Pyruvate formate-lyase-activating enzyme, here from the PVC group of bacteria, offers a chemically mixed site. Greasy side chains lie among hydroxyls, backbone polar groups and charges of both signs, so a binder has to cover the nonpolar surface without stranding the polar groups it buries.

Target sequence: MTIEEARAVRGRISAFESCGTVDGPGLRTVVFMQGCPLRCLYCHNPETWEFGGGDEYTAGEVFDEISKYRNFWKSSGGGVTFSGGEPMSRPRFLEALLQLCRAEGIHTVVDTSGFTLITETVKRIVERTDLFLLDIKSVNANMHQIITGESNRNTMAFAEYLASVKKPVWMRYVIVPRLNDRVHCLEKLARWAKAQGNIERVELLPFHKMGEWKWKKYELPYRLSETWEPGAEEVEEYAGIFRAAGLMVE

Starting design, a 66-residue helical minibinder: MPSFEDLFRDDDPENIARIVYFLFQRLSGRDLRRFQRETRQYRHFGSRDQLIRMLRRFYDQVLRRR

Modelled complex:
């Protein structure tokens, strides 16, 4: 795809975050792309679910908007993170954005659930991405289905593809008590993650209920009302499982 | 040292990015991790006024350490 062709590709954006502190290395501009096929029980951004939502942009318009923050990236070791709903669900638009960033030497992160088929377009996305933030919801396929509405088959296959091409990954795991916090499952996930060889960091995040008001706003049933929020000591115990497998946990 | 108002002018579309950059470069260890946690929370759930108050609180903390 030429630069001119890339700039013309259309897609939909939910929001921009000018200066994110937790979306990869350094300070990053975060692009929240619109549309998600998953319905995660703890989703913080249910406004990103509908593919027809958000605002229409060309990739060139998105690139011009985010480029005004370039000095904050350079000074902090940052760049651009593509997130949202599921950025892999708009593969041509994501590919175009990554190509524009690559042409300018901008560090790129894709924040994804990995729920994608591995097409030739997805392979080019992987080639043009510097780092993946990969959200694993559960190593157990049935529990993954309960949490997200889909099995983990595509997510795990995508993670293994990233390993096969030695792409750096930071694995994220939101700990939801009584759903994905069983020790046996965490031990299995930790062994699998270590075996991939490309997972540089594991980020364990406690479930929290601060997003419940959005679900009520959009008249969505919030099924985690009675679930507790893991405390710091609880999260540290789980971190011990991953560290025992030889993983870096933040 | 710039004042909070020098970093965060209401008419500047880059005002949030400027103060976040200032704080990110000057916080370390536990304080930086707390700052990162709070910026994540306010991204998803906070109003603009709540975000500004959080940024001012961390600015005051940096000021006290000088």
């Amino acid at each position: 795809m030429t630069i001119e062709e890339a700039r013309a590709v259309r897609g939909r954006i939910s929001a921009f975050e000018s200066c994110g502190t937790v979306d990869g290395p350094g300070l990053r501009t975060v692009v929240f792309m619109q549309g998600c096929p998953l319905r995660c029980l703890y989703c913080h951004n249910p406004e990103t679910w509908e593919f027809g939502g958000g605002d229409e942009y060309t990739a060139g318009e998105v690139f011009d908007e985010i480029s005004k923050y370039r000095n904050f990236w350079k000074s902090s070791g940052g760049g651009v993170t593509f997130s949202g709903g599921e950025p892999m669900s708009r593969p041509r638009f994501l590919e175009a954005l990554l190509q524009l960033c690559r042409a300018e030497g901008i560090h790129t992160v894709v924040d994804t659930s990995g729920f994608t088929l591995i097409t030739e377009t997805v392979k080019r996305i992987v080639e043009r991405t510097d780092l993946f933030l990969l959200d694993i919801k559960s190593v157990n396929a049935n529990m993954h289905q309960i949490i997200t509405g889909e099995s983990n088959r595509n997510t795990m296959a995508f993670a293994e593809y990233l390993a096969s091409v030695k792409k750096p990954v930071w694995m994220r795991y939101v700990i939801v008590p009584r759903l994905n916090d069983r020790v046996h499952c965490l031990e299995k996930l930790a062994r699998w993650a270590k075996a991939q060889g490309n997972i540089e960091r594991v980020e364990l995040l406690p479930f929290h209920k601060m997003g419940e008001w959005k679900w009520k706003k959009y008249e969505l049933p919030y099924r985690l009302s009675e679930t507790w929020e893991p405390g710091a000591e609880e999260v540290e115990e789980y971190a011990g499982i991953f560290r025992a497998a030889g993983l870096m946990v933040e | 040292m710039p004042s909070f108002e020098d970093l965060f002018r209401d008419d500047d579309p880059e005002n949030i990015a400027r103060i976040v950059y200032f704080l990110f470069q000057r916080l370390s260890g536990r304080d930086l991790r707390r700052f990162q946690r709070e910026t994540r929370q306010y991204r998803h759930f906070g109003s603009r006024d709540q975000l500004i108050r959080m940024l001012r609180r961390f600015y005051d903390q940096v000021l006290r350490r000088r």

All structures and outcomes here come from computation, and none has been measured experimentally. Every change is to the binder, and each round is compared with the current lead, initially the starting design.

## Round 1

The changes p.Gln36Asn/p.Thr39Ser/p.Arg40Lys/p.Gln41Lys fall in helix 3. Gln36 and Thr39 hydrogen-bond to target Thr21, Arg40 lies against target Val22 and Leu205, and Gln41 touches target Met210. The modelled interface deteriorates sharply. No reliable placement of the binder emerges; shorter polar side chains may fail to reach Thr21, but no change is tested separately.

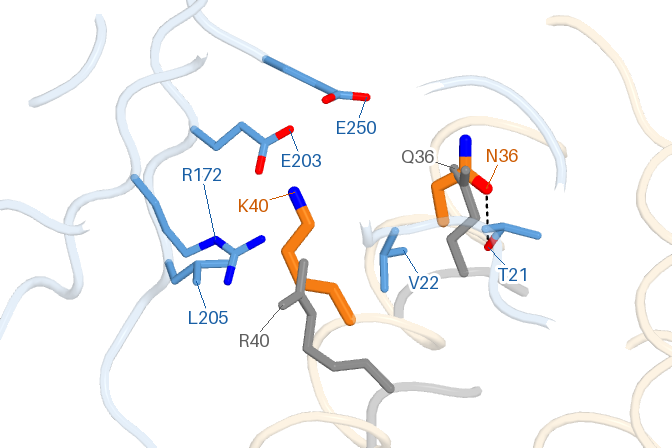
Changes p.Gln36Asn/p.Arg40Lys near target Thr21, Val22 and Leu205, with old side chains gray, new ones orange and target residues blue. Here and below, any dashes link polar atoms that lie close in one sampled model; some don't hold up in repeat predictions, and the text doesn't count them.

## Round 2

In helix 2, p.Tyr21His replaces a ring resting on target Leu27, Phe72 and Ser75. Predicted binding is stronger, and this becomes the current lead. Histidine keeps the Leu27 and Phe72 contacts and hydrogen-bonds to Ser75, while binder Gln25 gains a bond to that serine's backbone. A smaller polar ring probably suits this border between greasy and polar surface.

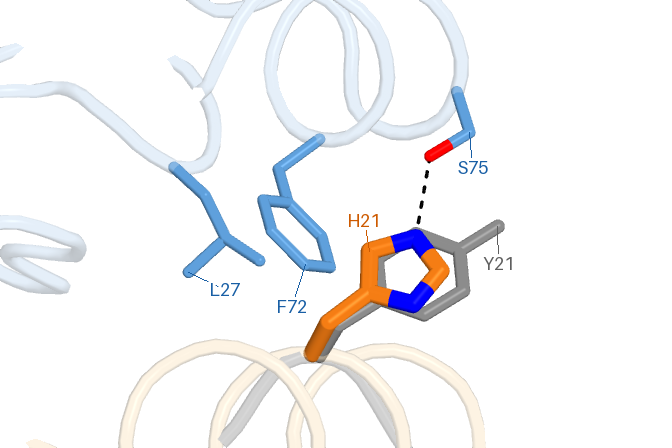
Change p.Tyr21His beside target Leu27, Phe72 and Ser75.

## Round 3

Next comes p.Asp12Thr/p.Phe24Tyr/p.Phe45Tyr/p.Leu63Lys. Phe24 covers target Thr21, Gly26 and Leu27, and Phe45 covers target His44, His208, Met210 and Gly211; Asp12 and Leu63 make no lasting contact. The modelled interface improves, and all four changes carry forward.

Tyr24 retains Gly26 and Leu27, and Tyr45 only Met210. Elsewhere, binder Pro13 gains a backbone hydrogen bond to target Ser18, and binder Arg43 a salt bridge to target Glu17. These may outweigh the lost packing, though no single change can be credited.

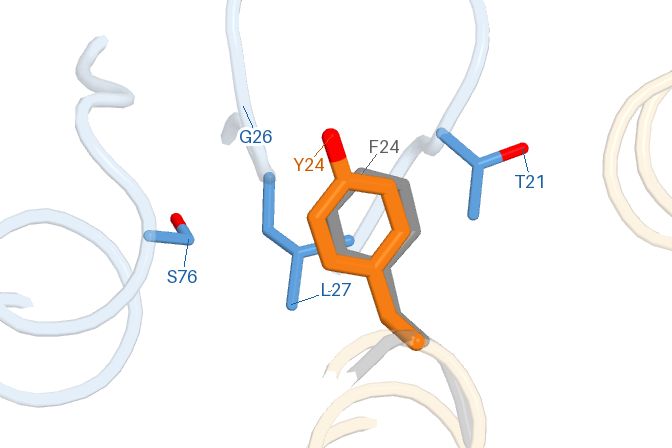
Change p.Phe24Tyr with target Thr21, Gly26, Leu27 and Ser76.

## Round 4

With p.Phe35Glu/p.Arg43Lys, helix 3 exchanges a ring that grazes target Thr21 and an arginine that bridges target Glu17 and Asp23 while leaning on Phe32. Predicted binding is much weaker. The binder finds no dependable position. Lysine keeps the charge but may not span both carboxylates as arginine does; the new glutamate could also disturb the fold.

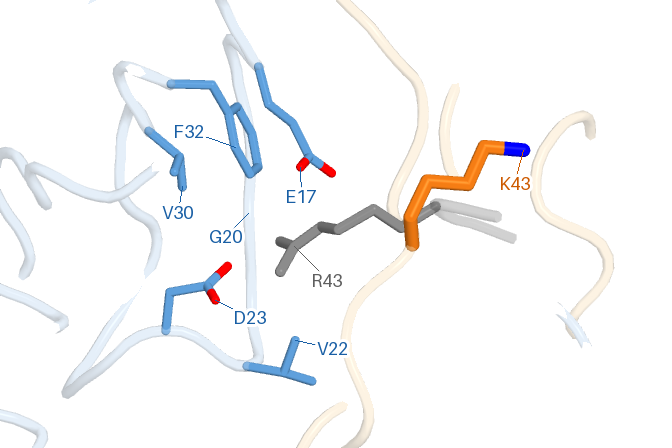
Change p.Arg43Lys among target Glu17, Asp23 and Phe32.

## Round 5

This round tests p.Pro13Trp/p.Arg43Tyr/p.Tyr45Val/p.Gly46Met. Pro13 bonds to target Ser18, Arg43 pairs with the two acids, Tyr45 touches target Met210, and Gly46 has no steady partner. The modelled interface deteriorates greatly.

Trp13 keeps the backbone bond, Tyr43 bonds to Ser18, Val45 bonds through its backbone to target Trp213, and Met46 reaches Met210. These contacts apparently cannot offset the loss of Arg43's salt bridges and Gln25's hydrogen bond.

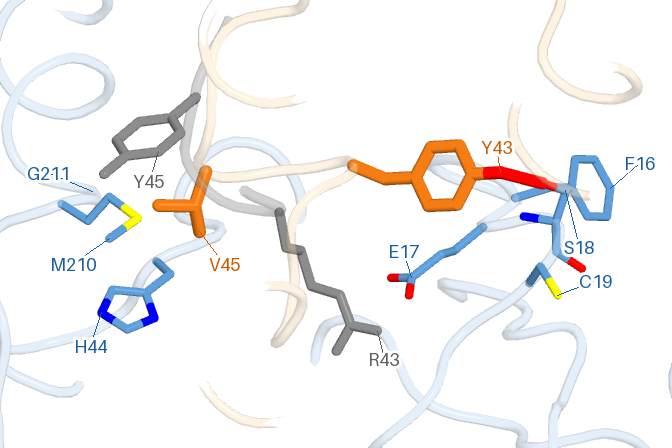
Changes p.Arg43Tyr/p.Tyr45Val near target Glu17, Ser18, His44 and Met210.

## Round 6

The pair p.Gln25Tyr/p.Arg43Ala alters the glutamine bonded to target Ser75's backbone and the arginine held by target Glu17 and Asp23. The result is far weaker predicted binding. Tyr25 bonds to the backbone of target Ser75 and Ser76, but Ala43 scarcely reaches Glu17, and binder Thr39 loses its hydrogen bond. Leaving the acids unpaired is a likely cost.

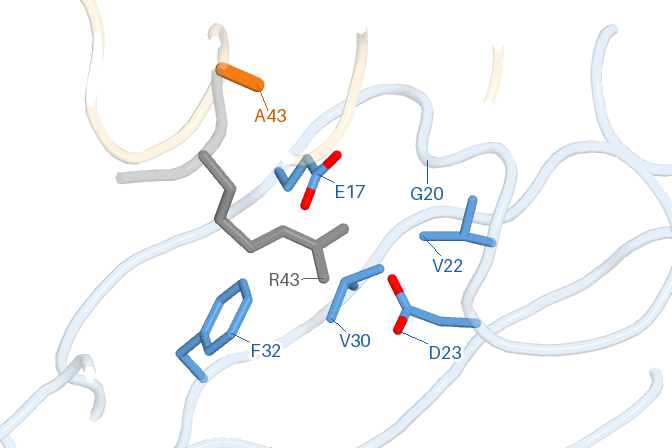
Change p.Arg43Ala with target Glu17, Asp23 and Phe32.

## Round 7

Helix 2 receives p.Glu14Asp/p.Arg18Pro/p.Val20Thr/p.Gln25Pro. On the target, Glu14 pairs with Lys68 and touches Tyr69, Arg18 brushes Phe72, Val20 meets Cys19, and Gln25 bonds to Ser75. The modelled interface deteriorates severely. Thr20 still meets Cys19, but the salt bridge and the hydrogen bonds from positions 13 and 25 vanish. Prolines, lacking a backbone NH, plausibly distort this helix.

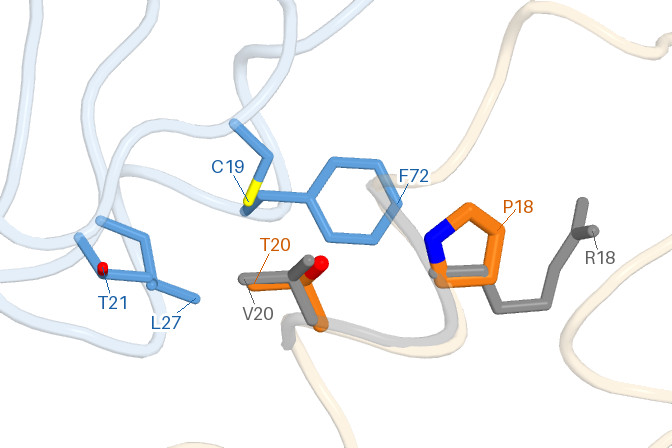
Changes p.Arg18Pro/p.Val20Thr near target Cys19, Leu27 and Phe72.

## Round 8

Both contact helices change in p.Arg18Met/p.Tyr24Ile/p.Gln36Trp/p.Arg43Gln. Arg18 skims target Phe72, Tyr24 covers target Gly26 and Leu27, Gln36 bonds to target Thr21's backbone, and Arg43 engages the acids. Predicted binding is much weaker. With no trustworthy complex to inspect, the cause is uncertain, although a packing ring and key polar groups are replaced together.

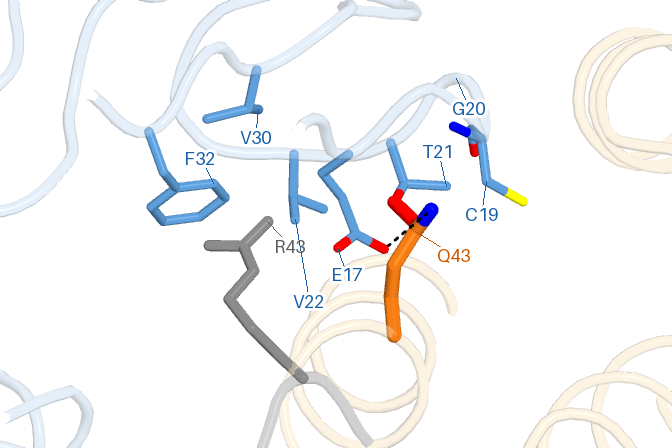
Change p.Arg43Gln near target Glu17, Val30 and Phe32.

## Round 9

Alone, p.Thr39Val substitutes a methyl for the hydroxyl of a side chain that touches and hydrogen-bonds to target Thr21. The modelled interface deteriorates markedly. Val39 makes only glancing contact, and binder Arg43 slips off target Phe32. Since valine and threonine are similar in size, the missing hydrogen bond is the likely cause.

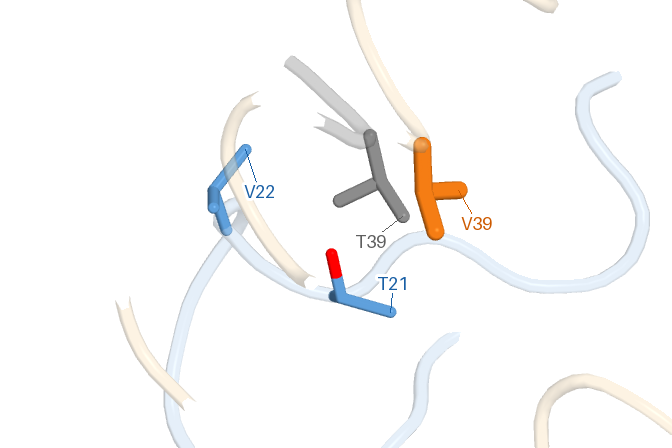
Change p.Thr39Val beside target Thr21 and Val22.

## Round 10

In p.Tyr24Trp/p.Arg40Tyr, the outgoing tyrosine sits on target Gly26 and Leu27. The arginine lies along target Val22 and Leu205, pairing with Glu203 close to the like-charged Arg172. Predicted binding is weaker. Trp24 adds target Thr21 and Ser76, but Tyr40 keeps only Val22, and binder Gln25 loses its bond. The extra aromatic surface seems insufficient compensation.

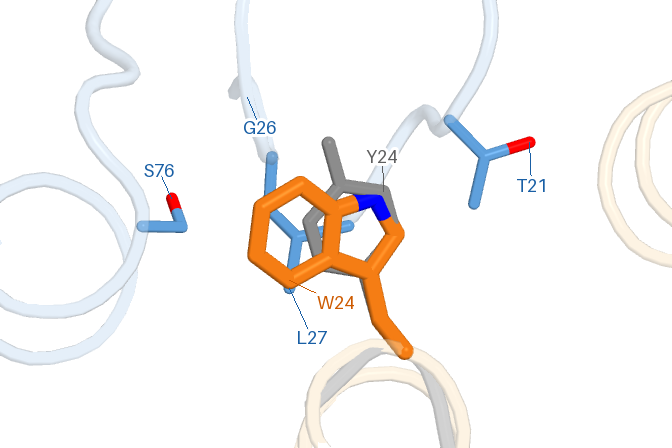
Change p.Tyr24Trp with target Thr21, Gly26, Leu27 and Ser76.

## Round 11

The single change p.Gln36Glu turns an amide into an acid where it touches target Thr21 and Val22 and bonds to Thr21's backbone. The modelled interface deteriorates. Glu36 retains only Val22, and binder Gln41 leaves target Met210. Glutamine probably donates a hydrogen bond to a backbone carbonyl, which a carboxylate cannot do.

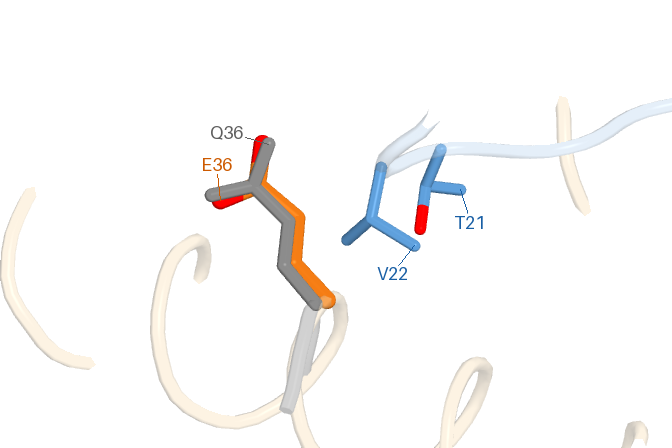
Change p.Gln36Glu next to target Thr21 and Val22.

## Round 12

Here the set is p.Pro13Glu/p.Glu14Asn/p.Ile16Leu/p.Tyr45Arg. Pro13 bonds to target Ser18, Glu14 meets target Lys68 and Tyr69, Ile16 has no steady contact, and Tyr45 touches target Met210. Predicted binding comes out weaker. Glu13 adds a bond to Ser18 and Arg45 a backbone bond to target Trp213, but Asn14 only skims target Tyr69 and Phe72. Losing both charge pairing and packing there may be the cost.

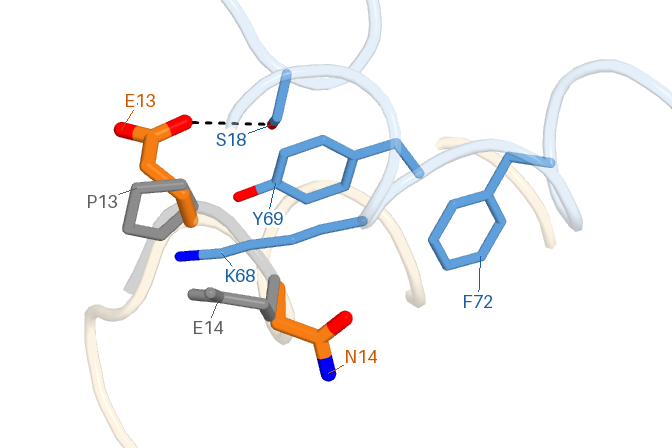
Changes p.Pro13Glu/p.Glu14Asn near target Ser18, Lys68, Tyr69 and Phe72.

## Round 13

The changes p.Glu14Tyr/p.Tyr59His replace the glutamate that meets target Lys68 and Tyr69, and a helix 4 tyrosine with no lasting target contact. The modelled interface improves, making this the current lead. Tyr14 forgoes the salt bridge and settles against target Tyr69 and Phe72. Aromatic packing may be worth more here than an ion pair, though His59, still without a partner, could contribute indirectly.

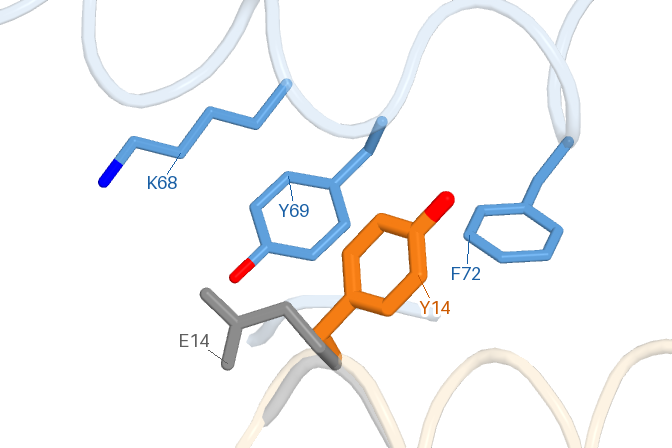
Change p.Glu14Tyr with target Lys68, Tyr69 and Phe72.

## Round 14

On the new lead, p.Thr39Val again removes the hydroxyl bonded to target Thr21. Predicted binding is far weaker. Val39 hardly reaches Thr21, and added packing of binder Arg43 on target Glu17 does not compensate. The repeated result supports a need for this hydrogen bond.

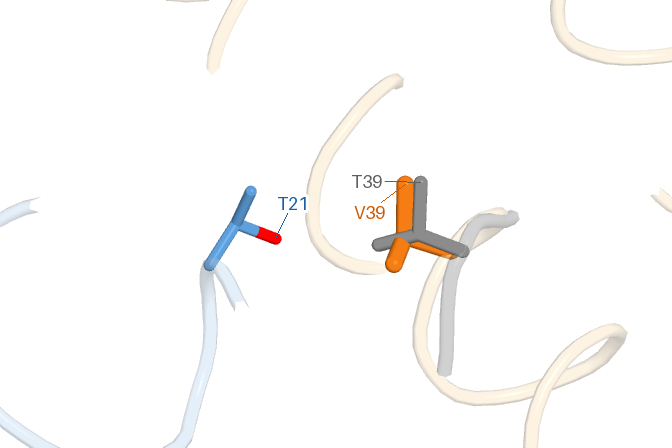
Change p.Thr39Val beside target Thr21.

## Round 15

In p.Pro13Ala/p.Arg18Met/p.Gln25Glu/p.Tyr45Gly, the old residues contact target Ser18, Phe72, Ser75 and Met210, respectively. The modelled interface deteriorates. Ala13 and Met18 preserve their contacts, whereas Glu25 loses the backbone hydrogen bond and Gly45 only grazes target Met210 and Trp213. Either loss could account for the decline.

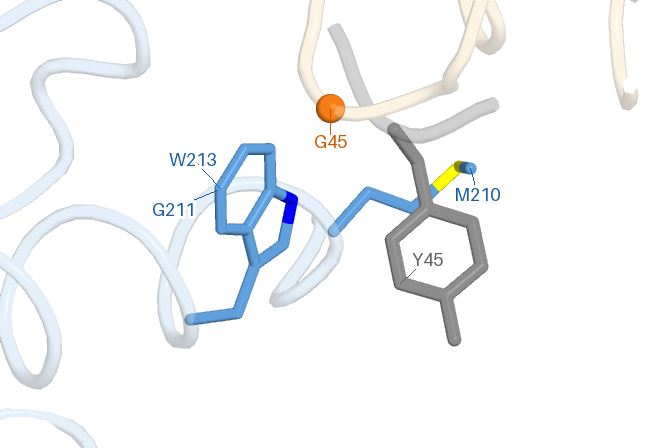
Change p.Tyr45Gly near target Met210, Gly211 and Trp213.

## Round 16

The pair p.Phe8Tyr/p.Arg43Gln alters a helix 1 ring with no steady target contact and the arginine engaging target Glu17, Asp23 and Phe32. Predicted binding is weaker. Tyr8 remains without a partner, and neutral Gln43 merely rests on Glu17, so the lost salt bridges are the likelier explanation.

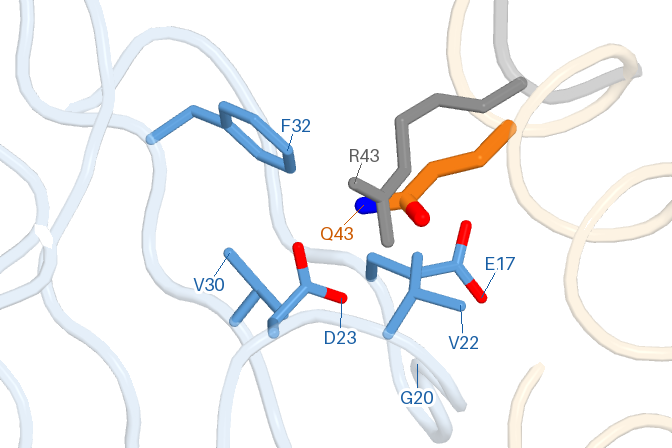
Change p.Arg43Gln among target Glu17, Asp23 and Phe32.

## What the predictions favor

The best design is the round 13 lead, carrying p.Asp12Thr/p.Glu14Tyr/p.Tyr21His/p.Phe24Tyr/p.Phe45Tyr/p.Tyr59His/p.Leu63Lys. Its modelled interface is confidently placed, and predicted binding is far stronger than at the start.

Final sequence: MPSFEDLFRDDTPYNIARIVHFLYQRLSGRDLRRFQRETRQYRHYGSRDQLIRMLRRFHDQVKRRR

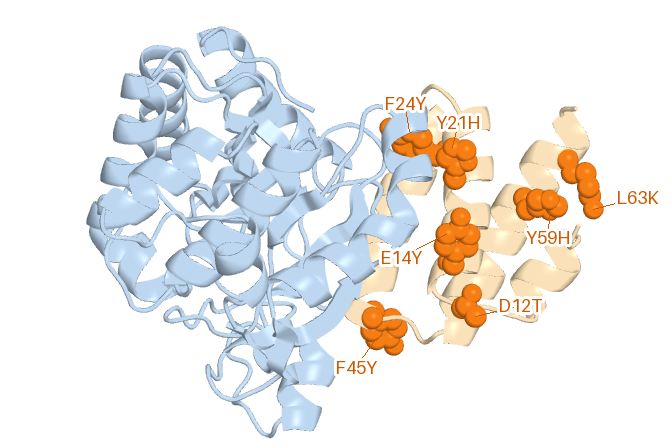
The whole final complex, with target pale blue, binder pale orange and side chains that differ from the start as orange spheres.

On binder helix 3, the predictions favor specific polar partners: a Thr39 hydroxyl for target Thr21, a Gln36 amide for that residue's backbone, and Arg43 for target Glu17 and Asp23. The first two rest on single changes. Arg43 is only ever replaced alongside other residues, but every such design fares worse. Arg40 and Tyr45 supply packing against target Val22, Leu205 and Met210, with less certain evidence for their identities.

On binder helix 2, the predictions favor rings: Tyr14 against target Tyr69 and Phe72, Tyr24 over target Gly26 and Leu27, and, most clearly, His21, which combines packing with a hydrogen bond to target Ser75. The Gln25 amide bonds to that serine's backbone, while Ala17 and Val20 cover target Cys19.

The models argue against prolines within helix 2, acids in place of the backbone-bonding glutamines, a nonpolar residue at position 39, and giving up Arg43's salt bridges for added contacts elsewhere.